Mutational analysis of a nanobody designed against mycoredoxin

The site considered here, on mycoredoxin from a Chloroflexota bacterium, mixes greasy and polar chemistry. A helix presents leucines beside charged side chains, and the neighbouring strands expose methionine, tyrosine and valine. A binder must cover the hydrophobic surface without burying polar groups unpaired. All structures and outcomes below are computed predictions, and real binding may differ.

Target sequence: MSNGIMMYSTTWCPDCRTAKRVFKEEQIAYTEIDIEKDESARDLVVKLNGGNQVVPTIVFPDGSMLAEPSAAVLKEKIASLR

Starting nanobody: QVQLVESGGGLVQAGGSLRLSCAASGSTSIMLIVGWYRQAPGKQRDFLAVINRGGNATYADSVKGRFTISRDNAKNTAYLQMNSLKVEDTAVYYCAALIAGLSPSAYWGQGTQVTVSS

Backbone model:
Amino acid sequence: MSNGIMMYSTTWCPDCRTAKRVFKEEQIAYTEIDIEKDESARDLVVKLNGGNQVVPTIVFPDGSMLAEPSAAVLKEKIASLR
Amino acid sequence: QVQLVESGGGLVQAGGSLRLSCAASGSTSIMLIVGWYRQAPGKQRDFLAVINRGGNATYADSVKGRFTISRDNAKNTAYLQMNSLKVEDTAVYYCAALIAGLSPSAYWGQGTQVTVSS
Repeated sequence: MSNGIMMYSTTWCPDCRTAKRVFKEEQIAYTEIDIEKDESARDLVVKLNGGNQVVPTIVFPDGSMLAEPSAAVLKEKIASLR
Repeated sequence: QVQLVESGGGLVQAGGSLRLSCAASGSTSIMLIVGWYRQAPGKQRDFLAVINRGGNATYADSVKGRFTISRDNAKNTAYLQMNSLKVEDTAVYYCAALIAGLSPSAYWGQGTQVTVSS
């Protein structure tokens, strides 16, 4: 259940610690990109979020997206993909 | 190697319409987020529209009401319908996408020329 989960973050991202902990606990691999280092990816995510830079933004293989999810919401999403 | 391929550009009279298409070549993975941009000679690249897999779309103010982004998930293709075209819309049009199961970096097409004549 690892391939295709993408986490868009910044260098400083307190809420990303929650997401990383959940992924580690659930043994889920993910790819992280710093949106400050990829302007094209940042622009797509920010524009879709209505102009707000919301981190973490997590994009799942089924096409769904979560912005700043709580641990509970994230765990529920992971379970639905299993 | 995955590449995005734009099509549907060309020459059109002012007031006319064109529909651009964007598809991923070399992959069956779903384009999760697709955006359209354009760049006229000597200008910075401009954002036009973006759409997610569920059909949520956002537009630049400059094209709102004239341009419509859409997608056909069965064909893994995104579209930009451009109506009421003006000479000022002349540019190379690019699509960009975040693609499921691949690098989280954006993928870009090589561009398709749209020329609007008066």

Numbering is sequential along each chain rather than by an antibody scheme, and all mutations are in the binder. Initially, binder Ile33, Val50, Asn52 and Leu98, with framework Tyr37 and Phe47, cover the target helix around Leu44, Lys47 and Leu48. Binder Tyr37 and Trp108 hydrogen-bond to target Asp43 and Ser40, respectively, while Pro104 in CDR3 lies against the target's strands. Each variant is built on and compared with the baseline, the best design up to that point.

The CDR3 mutations A100V, S105W and A106F together come out behind in the prediction. In the baseline, Ser105 hydrogen-bonds to target Asp38, Ala106 rests against target Ser40, and Ala100 has no stable partner. The variant has no reliable binding geometry. Aromatic rings may be too bulky for this polar edge of the site.

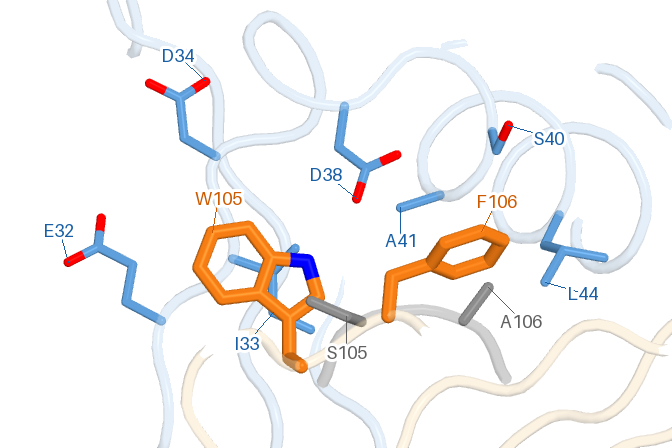
A106F and S105W near target Asp38 and Ser40, with old side chains gray, new ones orange and target residues blue. Dashes in these pictures mark polar contacts in a single prediction; the text goes by what most predictions agree on, which may be fewer bonds.

With L32N in CDR1 and N52Q in CDR2, predicted binding is stronger. Leu32 only grazed the target, whereas Asn32 sits against target Met6 and Val59 and hydrogen-bonds to Tyr8, giving its amide a partner on a largely greasy surface. The longer Gln52 keeps target Leu48 and also reaches Met65. Nearby, binder Arg53 meets target Pro61, and binder Gly54 and Thr58 hydrogen-bond to the backbone of target Gly63 and Leu48, respectively. Either mutation could drive the gain, and both enter the baseline.

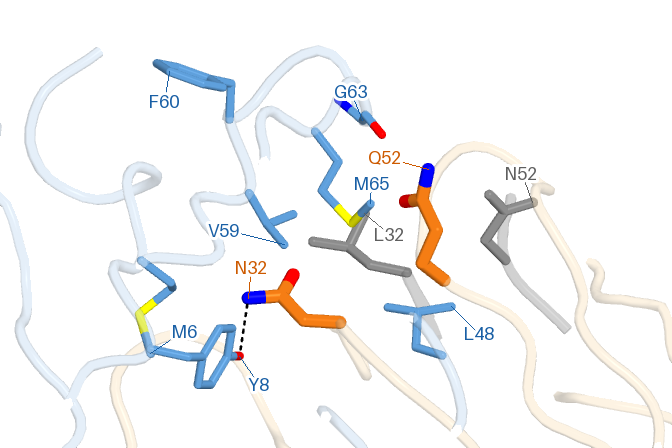
L32N and N52Q with target Met6, Tyr8, Leu48, Val59 and Met65.

Combining G35V (CDR1), I51W (CDR2) and L98F (CDR3) gives a variant that underperforms badly in silico. Gly35 and Ile51 were at the fringes of target Leu44 and Leu48, while Leu98 fitted among target Tyr8, Ala41 and Leu44. All three mutations add volume, so crowding could explain why no dependable complex forms.

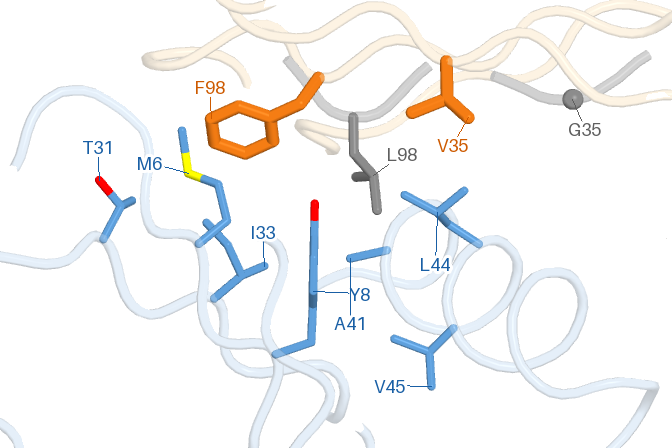
L98F and G35V beside target Tyr8, Ala41 and Leu44.

The CDR3 pair L98R and S105G is far inferior by the score, with no credible placement on the target. Ser105 by now only brushes target Asp38, so it has little contact to lose. Arginine at 98 is the likelier cause, since it would bring a charge into the hydrophobic recess that leucine filled.

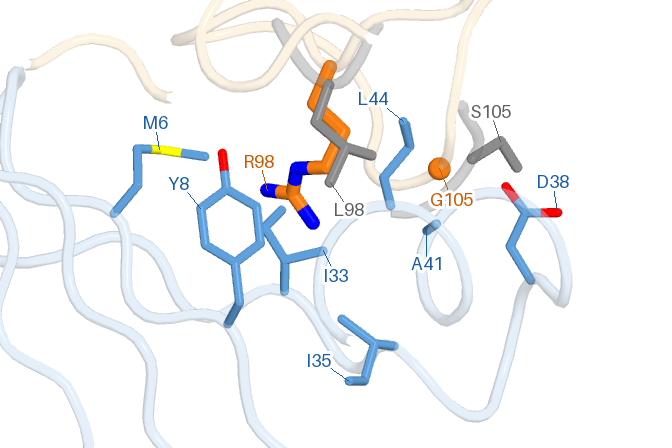
L98R and S105G, overlaid on the baseline pose, near target Tyr8, Asp38 and Leu44.

For N32L, I33F and Q52M, predicted binding is much weaker, and the orientation becomes uncertain. Leucine cannot make Asn32's hydrogen bond to target Tyr8, and methionine removes the amide lying by target Leu48 and Met65. The starting design docked with Leu32, however, so that reversal alone is an unlikely explanation. Phenylalanine may overfill the space Ile33 occupied among target Tyr8, Leu44 and Leu48.

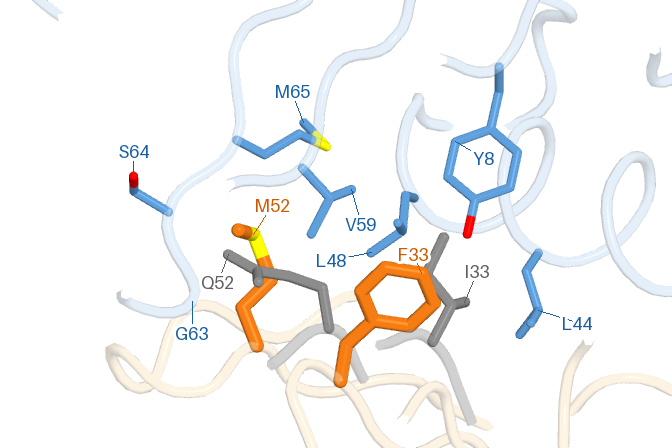
I33F and Q52M with target Tyr8, Leu44, Leu48 and Met65.

A variant carrying N32E and A100N comes out far behind in the prediction. Baseline Asn32 and Ala100 both touch target Met6, and Asn32 also meets Val59 and Tyr8. The replacements bring a charge and an amide to this nonpolar patch, where shedding water could be costly, though no trustworthy complex is available to show it.

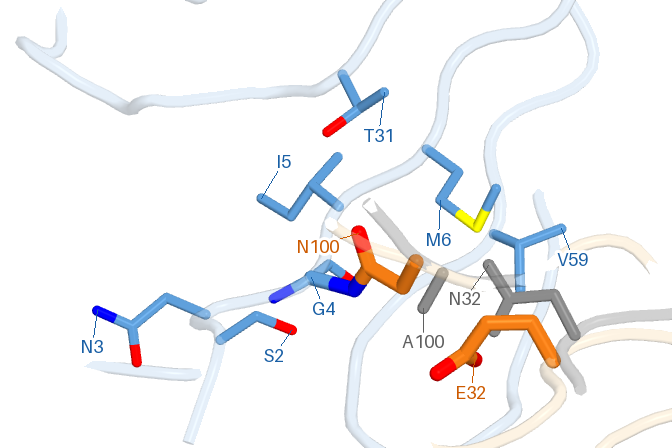
N32E and A100N near target Gly4, Met6 and Val59.

The triple mutant V50L, Q52F, L98F also underperforms by a wide margin in silico, without a settled binding mode. Val50 lay against target Lys47 and Leu48, Gln52 against Leu48 and Met65, and Leu98 beside Leu44. Larger hydrophobes suit these partners chemically but may not fit. L98F recurs from an earlier losing variant, again with other mutations.

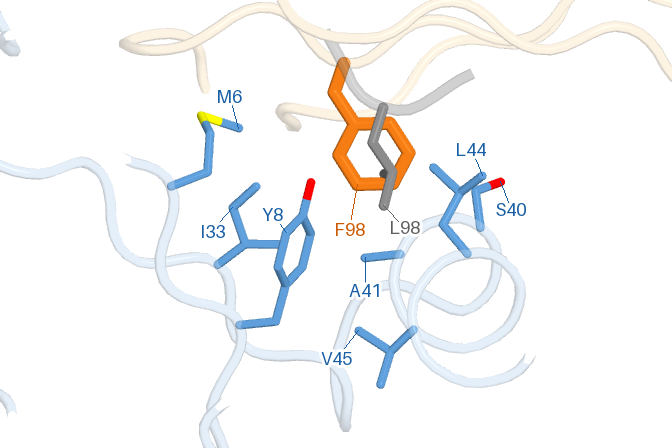
L98F among target Tyr8, Ala41 and Leu44.

Pairing I33N with A96L in CDR3 makes predicted binding much weaker and leaves the complex poorly defined. Asparagine would put a polar group where Ile33 covered target Tyr8, Leu44 and Leu48. Ala96 only skimmed target Leu44, but a slight contact need not mean there is room for leucine.

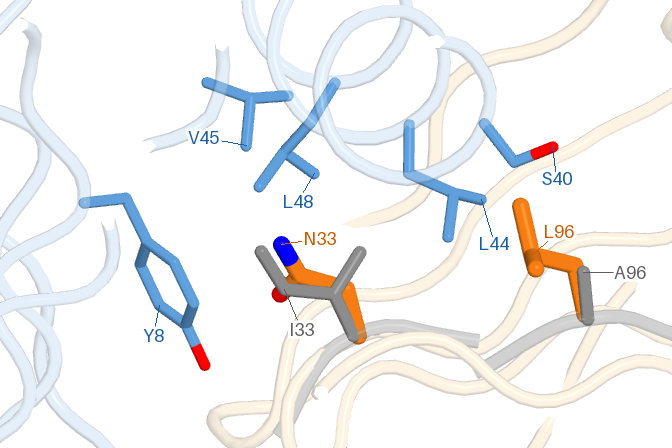
I33N and A96L, superimposed on the baseline pose, with target Tyr8, Leu44 and Leu48.

Within CDR3, L98M, S103Y and S105H are together markedly inferior by the score, and the model cannot place the variant with confidence. Methionine keeps the hydrophobicity of Leu98 but loses its branching. The serines had only glancing contacts, with target Ile33 and Asp38 respectively, and rings in their place might disturb the loop.

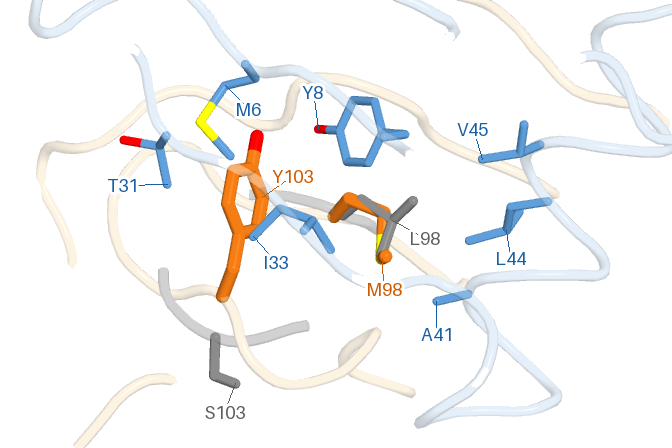
L98M and S103Y, set on the baseline pose, near target Tyr8, Thr31 and Ile33.

Introducing N56Q (CDR2) with I99V and A100M (CDR3) puts the design far ahead in the prediction. Ala100 touched target Met6, and the long, flexible Met100 extends that contact to Gly4. Gln56 and Val99 stay peripheral, near target Leu48 and Met6 respectively. Binder Arg53 gains a hydrogen bond to the backbone of target Gly4 and Pro104 meets target Thr31, while binder Ile33 loses target Leu44 and Gly54 loses its bond to target Gly63. Better coverage around Gly4 plausibly explains the gain, although no mutation is isolated. All three are carried forward.

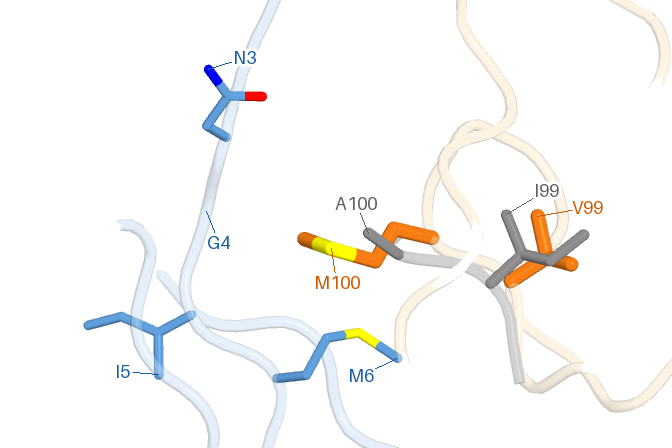
A100M and I99V beside target Gly4 and Met6.

The combination T58N, L98I and S105G outperforms this baseline in silico. In CDR2, Thr58 hydrogen-bonded to the backbone of target Leu48, and Asn58 engages the backbone of Lys47 as well, suggesting that an amide suits the end of this helix. Ile98 retains target Tyr8, Ala41 and Leu44, and Gly105 stays marginal. Binder Ile33 regains target Leu44, while Pro104 loses target Ile33. The variant becomes the baseline, and the presence of S105G strengthens the case against arginine in the earlier L98R pair.

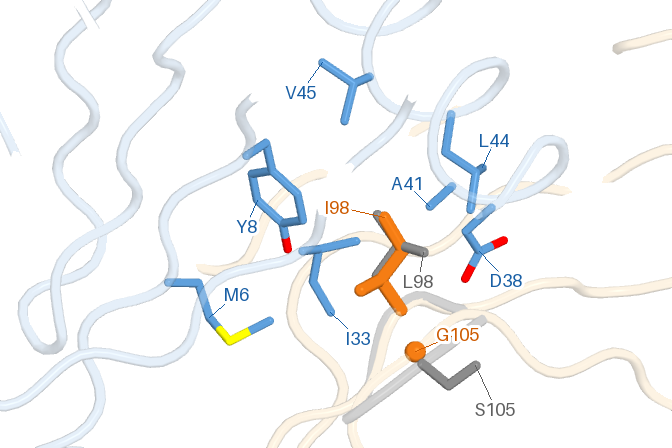
L98I and S105G with target Tyr8, Asp38, Ala41 and Leu44.

With V50I and G105V, predicted binding is far weaker and no convincing docking remains. Val50 sat against target Lys47 and Leu48, where even an extra methylene might be excessive. Gly105 lay loosely by target Ile33 and Asp38, and branched valine could restrict the loop. The old contacts do not distinguish these possibilities.

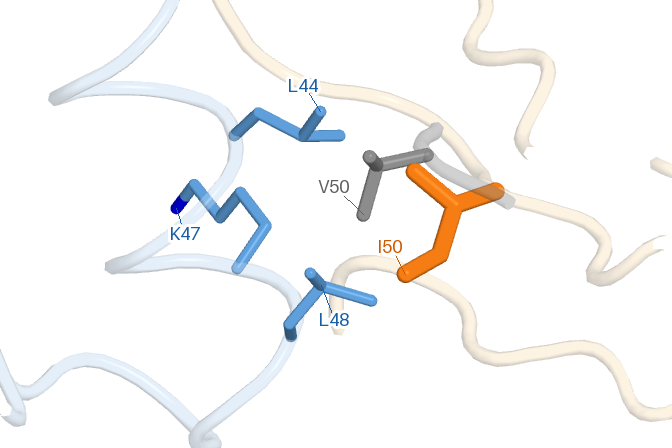
V50I next to target Leu44, Lys47 and Leu48.

The set I33D, A96V and V99L falls well behind in the prediction and yields no reliable complex. Ala96 and Val99 made only faint contact with target Leu44 and Met6, respectively. The clearest mismatch is probably aspartate, which would bury a charge where Ile33 met target Tyr8, Leu44 and Leu48.

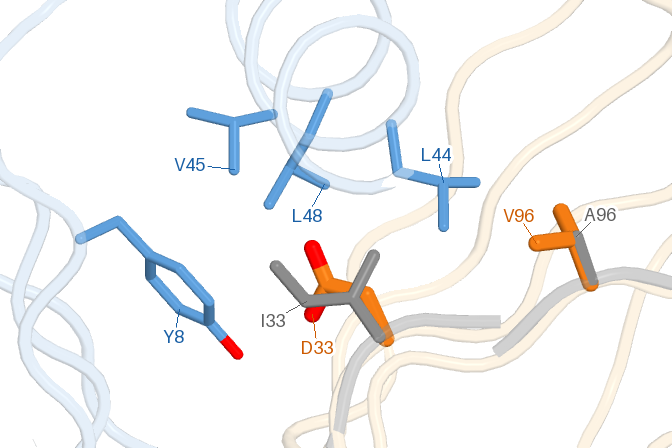
I33D and A96V, overlaid on the baseline pose, near target Tyr8, Leu44 and Leu48.

The double mutant I33V, R53N is inferior by the score, though it still docks. Val33 keeps target Tyr8 but loses Leu44 and Leu48. In CDR2, Asn53 gives up arginine's hydrogen bond to the backbone of target Gly4 and only grazes Pro61 and its neighbours. Both side chains appear too short for their former roles.

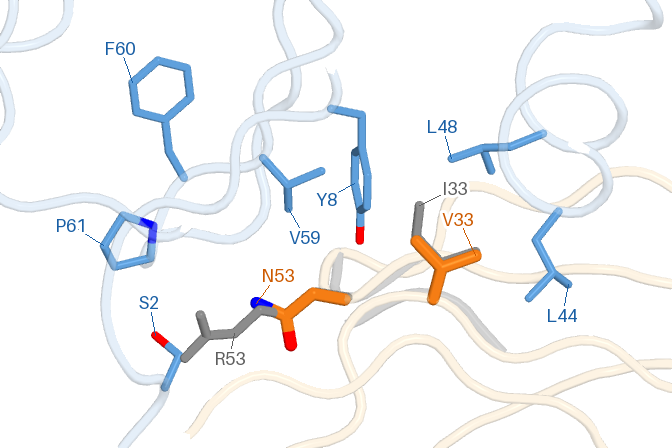
I33V and R53N with target Tyr8, Leu44, Leu48 and Pro61.

Together, G35R, V50F and N58H underperform severely in silico, leaving the binder's position unresolved. Arginine and phenylalanine add considerable bulk where Gly35 approached target Leu44 and Val50 met Lys47 and Leu48. Histidine may also fail to reproduce the hydrogen bonds from Asn58 to the helix backbone.

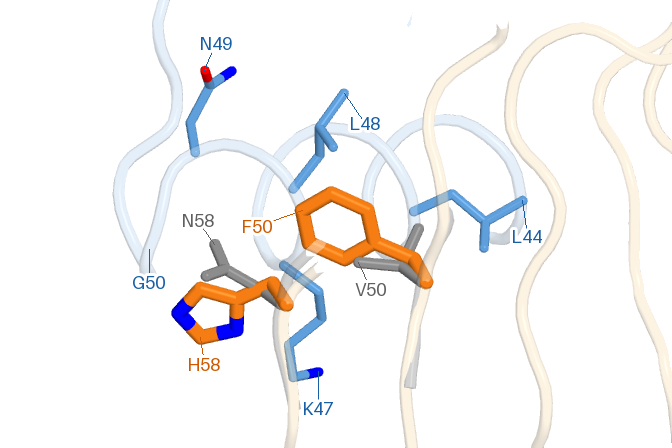
V50F and N58H, superimposed on the baseline pose, beside target Lys47 and Leu48.

For R53Y with A96E, predicted binding is much weaker, again without a dependable geometry. Tyrosine could cover target Pro61 but may miss the Gly4 backbone that Arg53 reached. Glutamate at 96 would place a charge near target Leu44, and either change could be responsible.

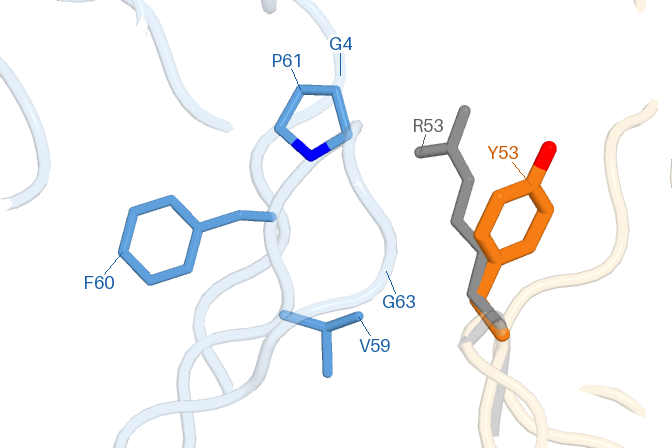
R53Y, set on the baseline pose, near target Gly4 and Pro61.

The best design overall carries L32N, N52Q, N56Q, T58N, L98I, I99V, A100M and S105G. It comes out far ahead of the start in the prediction, with a confidently modelled interface.

Final nanobody: QVQLVESGGGLVQAGGSLRLSCAASGSTSIMNIVGWYRQAPGKQRDFLAVIQRGGQANYADSVKGRFTISRDNAKNTAYLQMNSLKVEDTAVYYCAAIVMGLSPGAYWGQGTQVTVSS

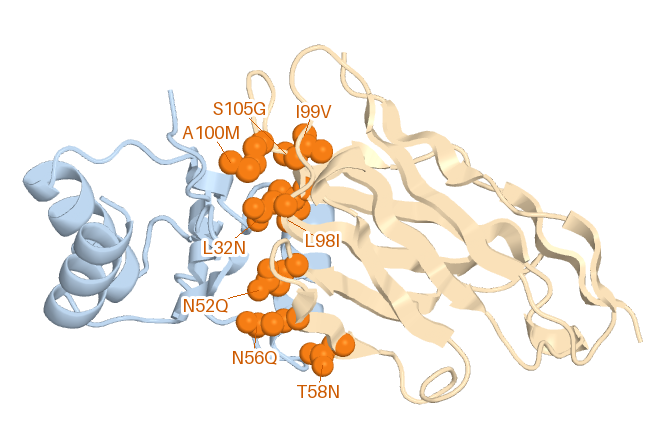
The final complex, with the target pale blue, the binder pale orange and side chains that differ from the start as orange spheres.

For this target, the predictions favor a closely fitted aliphatic centre. Binder Ile33 and isoleucine or leucine at 98 cover target Tyr8 and Leu44, Val50 meets target Lys47 and Leu48, and Met100 spans target Gly4 and Met6. Around them, the favored polar groups have defined partners: binder Asn32 bonds to target Tyr8, and Gln52, Arg53 and Asn58 bond to the target backbone at Gly63, Gly4 and Lys47–Leu48, respectively. Framework Tyr37, Phe47 and Trp108, never varied, hold the target helix at Asp43, Lys47 and Ser40.

The predictions disfavor aromatic or charged replacements at binder positions 33 and 98, enlargement at 35, 50, 96 and 105, and shortening Ile33 and Arg53 together. Because every variant combines mutations, these preferences are inferences rather than measured effects of single residues.